The starting design is an antibody Fv directed at a bacterial DUF385 domain-containing protein.

Target: MVLDIKSPSSFITKVSTISRKSNELRTVKLRVVYKDGFFYLTRRNKDSSWYKNLLKNQYAEIEINNNLLKGEASEMLDEKEKLEISKIKFADERSYEQRFGFRLGIREKIK

Starting design: VH: QVQLVQSGAEVKKPGASVKVSCETSGYTFTGFIISWVRQAPGHGLEWMGWINPKTGETNYAQKLQGRVTMTTDTSTSTAYMELRSLRSDDTAVYYCARHSRDGHVFPYWGQGTLVTVSS VL: DIQMTQSPSSVSASVGDRVTITCRASQGIGYSLAWFQHKPGKAPKLLIYAASDLQSGVPSRFSGSGSGTDFTLTISSLQPEDFATYYCQQDVNNRYTFGQGTRLEIK

Computed backbone of the complex, before any changes:
């Protein structure tokens, strides 16, 4: 899928994950990173609801240019990849942090 | 409380340089990005660039690349913006602004510094 | 850099009116948009961030909406102190550009 998004880029959009408690979609606004066909969802720790949801169910939806895309998230394990994503996401000292996160691969457009 | 206090108004001739200071207080200086924004008379706000006081890293607006230099002095918690090769259309009020903790919004601003470029 | 175009350039309205101001980005920016209020002789004031989130201390009559390329700032009931110029601002890739501004004049 070719997206009309410059690679790399960092911007805020809506991401939906499946609630581990209710099995319903739960939407949050996140600053995401787009790089070479993948979206990256990162944070300082693993305590947020959306992080825990993705650990249990790797299904995610992301809103891009008025399109709703669905895909599968995989937890980042490579520390160099984590650092590269932080350098795209942040301008301050956090750009040097290897943050927890997921790489989201897009499977298809929903709408 | 967070304060950003800027240096006073300046009058410059075309071709000169100007260096505006922004002395900060009420927070950990190296913990936050500082942007510079200007407004020419009759015009809107224009982002000039930012500096990371911890690392010295800068990012400048495309239109100003090559003419602007941003620096800091951590011993005085002061940011500086220097604009070179001044022309009349550089006449503006110049603001420093501290970014939020998430790094993406500007909740705190200096009072502004008027720089007038005239022959 | 991403260009931000505001519409209208100015608007005249009466106290109590509902006012809308629009902002268009030259490319999709998701929800990476803020709104600022700027009064003569004062520093700009942040009103809205992330397209629709109200900054602390800002009256609830201000609201933001939109995503992608088209965004709207709404003042639900105009007050005399709302006379100002309003700017949108994008924050994609830790770079920033402002719209050209919309001047709100009280009739």

Numbering is sequential along each chain. Binder residues are marked HC (heavy chain) or LC (light chain), and unmarked residues belong to the target. All structures and binding changes here are computed by modelling, not measured.

The LC lies against the target's strands, hydrogen bonding to the backbone of Ser10 and Ile12, while LC Asp53 and LC Asp91 form salt bridges with Lys29 and Arg31. The HC mainly covers the loop and helix from Ala91 to Tyr96. Each round edits the parent sequence, meaning the best design so far.

## Round 1: LC S32E

LC Ser32, in CDR-L1, hydrogen bonds to the backbone of target Ile12. How does the S32E variant fare against the parent sequence?

Prediction: It fares far worse. The model cannot place the binder with confidence. A long, charged glutamate probably suits this spot poorly, since it cannot donate a hydrogen bond as serine's small hydroxyl can.

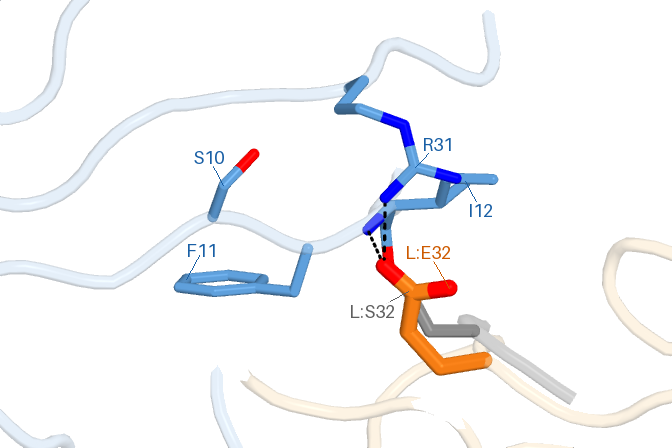
LC S32E is shown near target Ser10, Phe11, Ile12 and Arg31, with the old side chain gray, the new one orange and target residues blue. Each close-up shows one of several predicted models, with close polar atoms joined by dashes; some don't hold up in repeat predictions, and the text doesn't count them.

## Round 2: LC A50W/D91Y

LC Ala50, in CDR-L2, bonds through its backbone to target Lys29, and LC Asp91, in CDR-L3, pairs with Arg31. Does A50W/D91Y strengthen the hold on the target?

Prediction: No, binding gets much weaker, and no reliable pose emerges. Losing the charge opposite Arg31 is a plausible cause, but the two edits cannot be separated.

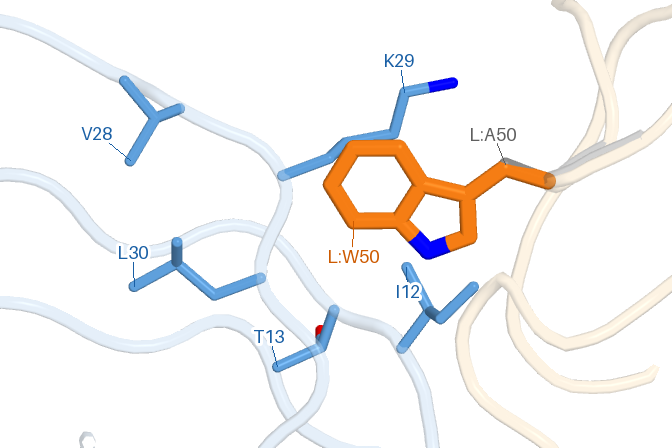
LC A50W is shown near target Ile12, Lys29 and Leu30, with the variant laid onto the parent's pose.

## Round 3: HC D102Y and LC Y31N

HC Asp102, in CDR-H3, makes a backbone hydrogen bond to target Arg94. LC Tyr31, in CDR-L1, pairs backbones with Ile12, hydrogen bonds to Glu63, and lies across Ile12, Thr13, Lys14, Lys29 and Glu63. Is binding preserved, improved or reduced after D102Y/Y31N?

Prediction: Reduced. HC Tyr102 rests against Arg94 without the hydrogen bond. LC Asn31 keeps the backbone pairing but packs only against Ile12 and Lys29. The smaller footprint may matter, though this round alone cannot assign the loss.

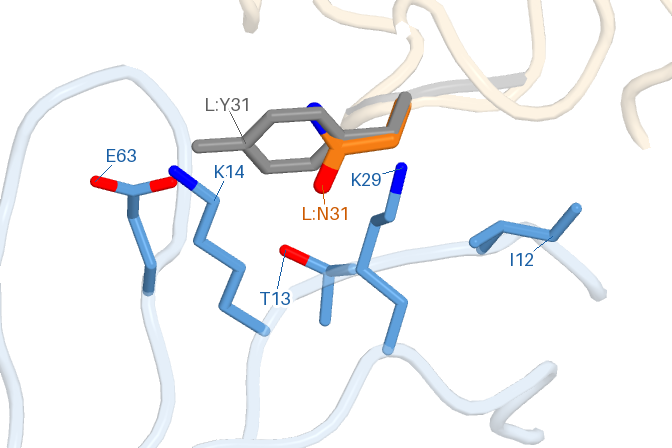
LC Y31N is shown with target Ile12, Thr13, Lys14, Lys29 and Glu63.

## Round 4: LC A50Y

LC Ala50 meets target Lys29 through a backbone hydrogen bond. How does A50Y compare with the parent sequence?

Prediction: About equally. The bond survives, and the ring adds contact with Ile12 and Lys29 to no clear benefit. An aromatic side chain can apparently fit here, which casts suspicion on LC D91Y in round 2, although tryptophan is bulkier than tyrosine.

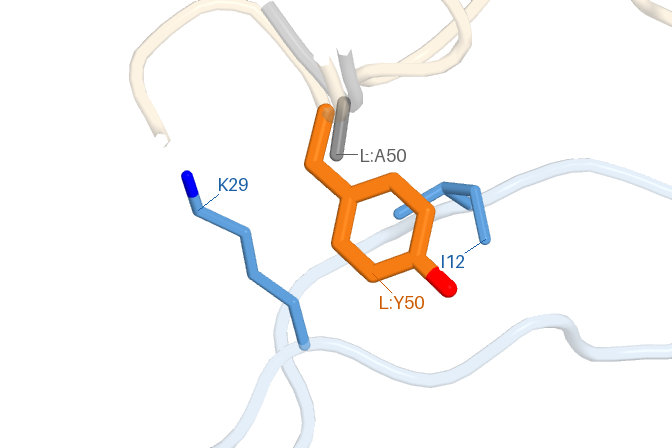
LC A50Y is shown beside target Ile12 and Lys29.

## Round 5: HC T55K

HC Thr55, in CDR-H2, rests against Tyr96 on a target helix. Does T55K tighten the binder's grip?

Prediction: Yes, it strengthens binding, and this variant becomes the parent sequence. HC Lys55 touches the same residue, so the contacts do not explain the gain. Lysine's long chain may cover the ring better, or its charge may interact favorably with the aromatic face.

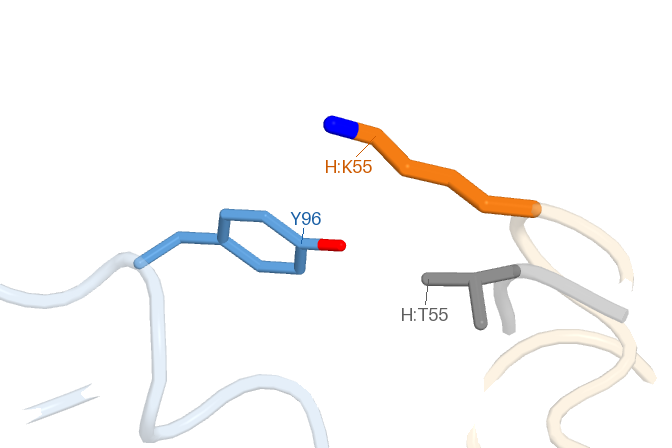
HC T55K is shown beside target Tyr96.

## Round 6: HC G31K/F32L

In CDR-H1, HC Gly31 only grazes target Glu93, and HC Phe32 has no consistent target contact. Is binding preserved, improved or reduced following G31K/F32L?

Prediction: Improved, and both edits join the parent sequence. HC Lys31 now lies against Glu93, while HC Leu32 brushes Asp92. A positive side chain plausibly suits this acidic patch, but neither edit is tested alone.

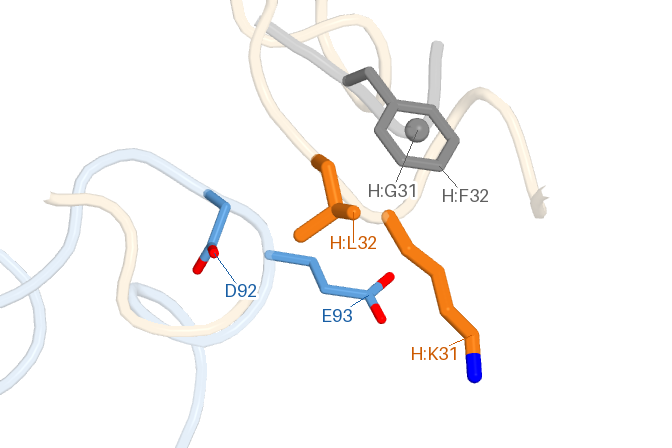
HC G31K/F32L is shown with target Asp92 and Glu93.

## Round 7: HC T30N

HC Thr30, in CDR-H1, makes no lasting contact with the target. How does the T30N variant fare?

Prediction: About as well as the parent sequence, which is kept. HC Asn30 also stays off the target, probably why the swap matters little. Neighboring HC Lys31 gains a salt bridge with Glu93, without a clear overall benefit.

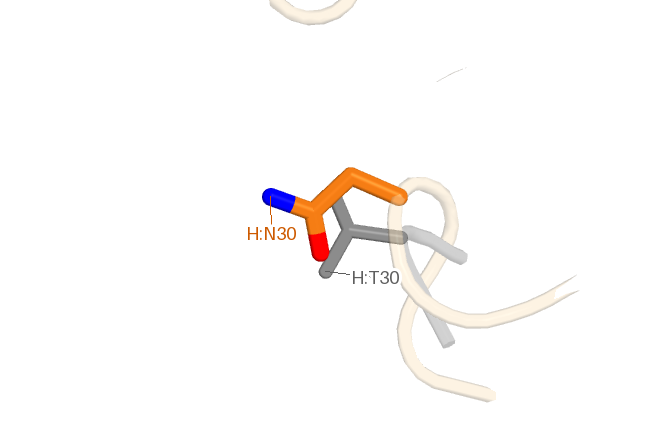
HC T30N is shown, with no target residue close enough to draw.

## Round 8: LC N93W

LC Asn93, in CDR-L3, sits against target Ser9 and bonds to the Ser10 backbone through both its own backbone and its side chain. Does N93W strengthen binding?

Prediction: No, binding gets weaker. LC Trp93 keeps the backbone pairing and touches Pro8, Ser9 and Ile88, and LC Asp91 gains a backbone bond to Arg31. The side-chain bond to Ser10 disappears, however, suggesting that a well-placed amide is worth more here than extra surface.

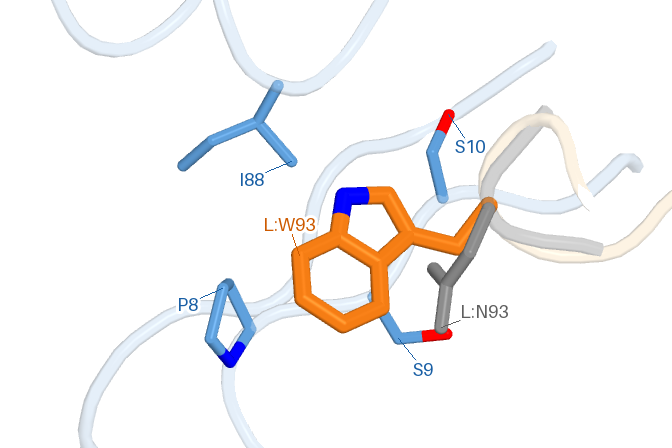
LC N93W is shown with target Pro8, Ser9, Ser10 and Ile88.

## Round 9: LC Y31F/S32L

LC Tyr31 spans the target's strands and hydrogen bonds to Glu63, while LC Ser32 bonds to the Ile12 backbone. Is binding preserved, improved or reduced by Y31F/S32L?

Prediction: Sharply reduced, with no dependable pose. Each edit removes a hydroxyl, so both side-chain bonds are presumably lost. The result echoes round 1, although the phenylalanine may contribute too.

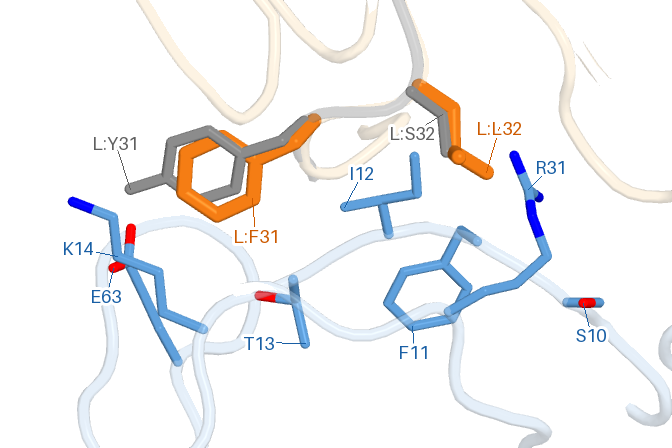
LC Y31F/S32L is shown near target Ile12, Thr13, Lys14 and Glu63, with the variant laid onto the parent's pose.

## Round 10: HC W50F

HC Trp50, in CDR-H2, presses against Ala91 in a target loop. How does W50F measure up to the parent sequence?

Prediction: It does about equally well, and tryptophan stays. HC Phe50 still meets Ala91, whose lone methyl group probably needs no more than one ring to cover it.

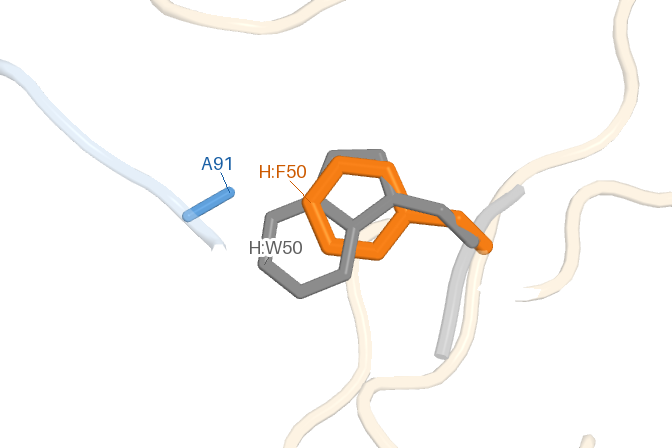
HC W50F is shown beside target Ala91.

## Round 11: HC D102Y

In the starting design, HC Asp102 bonds through its backbone to target Arg94. Does D102Y by itself strengthen the hold?

Prediction: No, binding stays roughly where it was, and the edit is dropped. HC Tyr102 only skims Arg94, so the original bond seems dispensable. This points to LC Y31N as the likely cause in round 3, though the parent sequence has since changed.

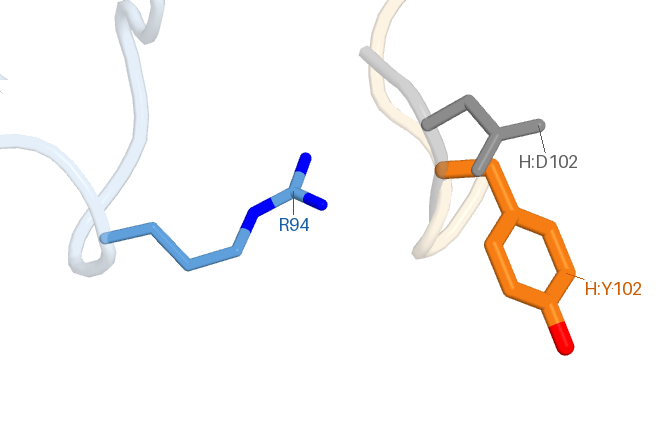
HC D102Y is shown beside target Arg94.

## Round 12: LC Y31T

LC Tyr31 covers target Ile12, Thr13, Lys14, Lys29 and Glu63, with hydrogen bonds to the first and last. Is binding preserved, improved or reduced with Y31T?

Prediction: Reduced. LC Thr31 retains the backbone pairing and adds a side-chain bond to the Ile12 backbone, but loses the broad packing and the Glu63 bond. Like asparagine, it seems too short to replace tyrosine.

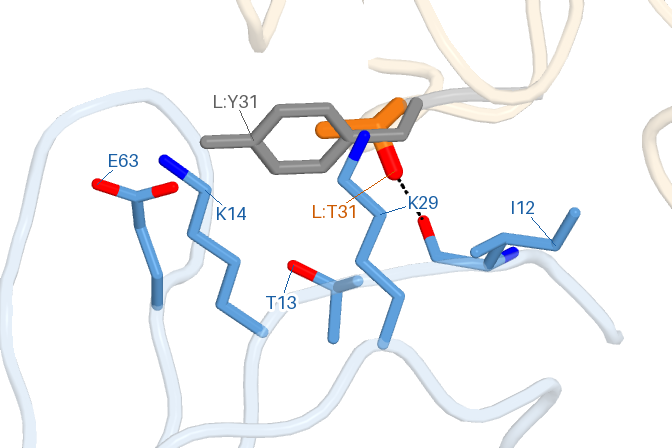
LC Y31T is shown with target Ile12, Thr13, Lys14, Lys29 and Glu63.

## Round 13: LC S32I/N94L

LC Ser32 bonds to the backbone of target Ile12. LC Asn94, in CDR-L3, bonds to the backbone of Ile88 and Lys89 and touches Ala91. How does S32I/N94L fare?

Prediction: Far worse, with no trustworthy placement on the target. Neither hydrocarbon side chain can hydrogen bond, which probably leaves target backbone groups without partners. Since LC Ser32 changes too, the importance of LC Asn94 remains uncertain.

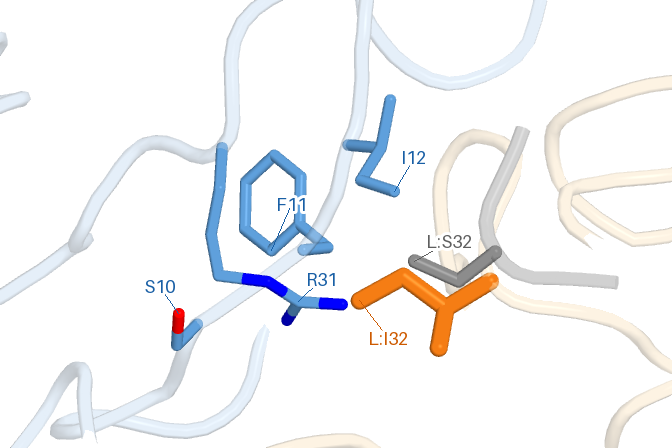
LC S32I is shown near target Ser10, Phe11, Ile12 and Arg31.

## Round 14: LC Y31T/A50S

LC Tyr31 stretches from target Ile12 to Glu63, and LC Ala50 makes a backbone bond to Lys29. Does Y31T/A50S strengthen binding?

Prediction: No, binding gets much weaker. LC Thr31 bonds to Ile12 and touches Lys29 but misses Thr13, Lys14 and Glu63. LC Ser50 keeps the backbone bond. The drop exceeds that of Y31T alone, suggesting an added cost from serine that the contacts do not explain.

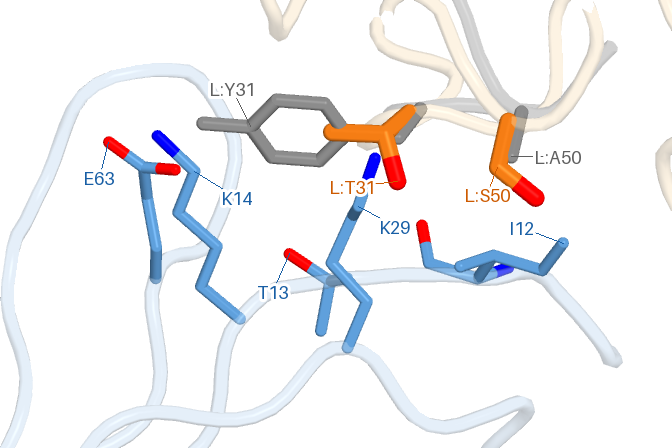
LC Y31T/A50S is shown with target Ile12, Thr13, Lys14, Lys29 and Glu63.

## Round 15: HC H99Q/R101Y

In CDR-H3, HC His99 has no stable target contact, and HC Arg101 bonds through its backbone to target Arg94. Is binding preserved, improved or reduced following H99Q/R101Y?

Prediction: Improved, and both edits are kept. HC Gln99 hydrogen bonds to Asp92 and nestles against it, while HC Tyr101 retains the Arg94 bond. HC His104 gains a bond to the Lys89 backbone and contact with Phe90. The new bonds may help, as may removing a positive charge near Arg94, but the edits' shares are unknown.

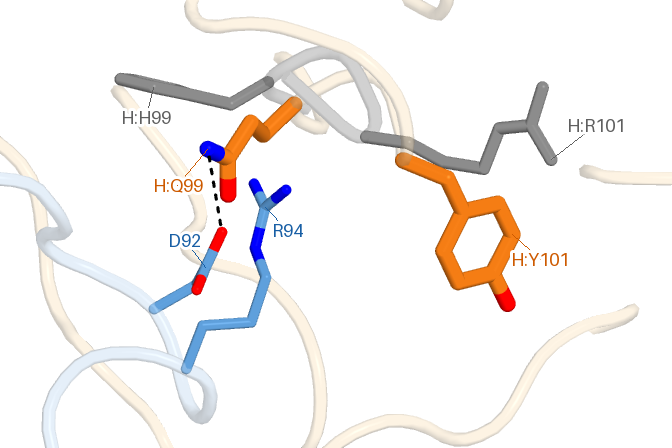
HC H99Q/R101Y is shown with target Asp92 and Arg94.

## The final design

The best design overall carries HC G31K/F32L/T55K/H99Q/R101Y and an unchanged LC. It is predicted to bind far better than the start, with a confidently modelled interface.

Final design: VH: QVQLVQSGAEVKKPGASVKVSCETSGYTFTKLIISWVRQAPGHGLEWMGWINPKKGETNYAQKLQGRVTMTTDTSTSTAYMELRSLRSDDTAVYYCARQSYDGHVFPYWGQGTLVTVSS VL: DIQMTQSPSSVSASVGDRVTITCRASQGIGYSLAWFQHKPGKAPKLLIYAASDLQSGVPSRFSGSGSGTDFTLTISSLQPEDFATYYCQQDVNNRYTFGQGTRLEIK

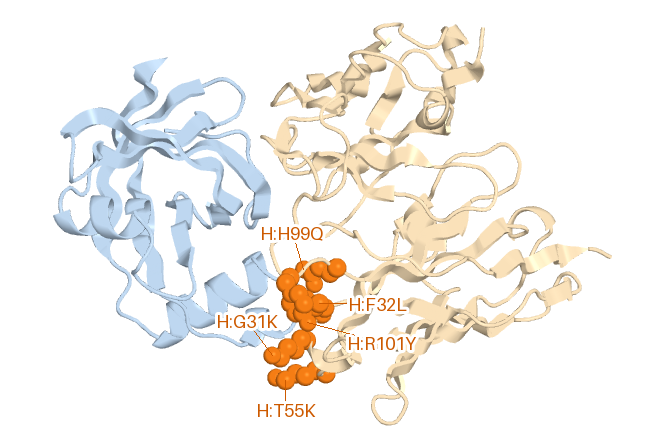
The whole final complex is shown with the target pale blue, the binder pale orange and the changed side chains as orange spheres.

## What this target wants

Along the target's strands, the predictions favor keeping the LC's precise polar contacts: tyrosine at LC 31 to span the surface and reach Glu63, a small hydroxyl at LC 32 for the Ile12 backbone, and an amide at LC 93 for Ser10. LC Asp91 opposite Arg31 and LC Asn94 beside Ile88 and Lys89 also look worth keeping, though each is changed only in a pair.

The predicted gains come from the HC, facing Asp92 to Tyr96. Lysine is favored at HC 55 against Tyr96. Lysine at HC 31 near Glu93 and glutamine at HC 99 near Asp92 are favored together with their partner edits, HC Leu32 and HC Tyr101. Either tryptophan or phenylalanine at HC 50 can cover Ala91.

The predictions argue against shortening LC Tyr31, enlarging LC Ser32, or trading side chains that bond to the target's backbone for hydrophobic bulk.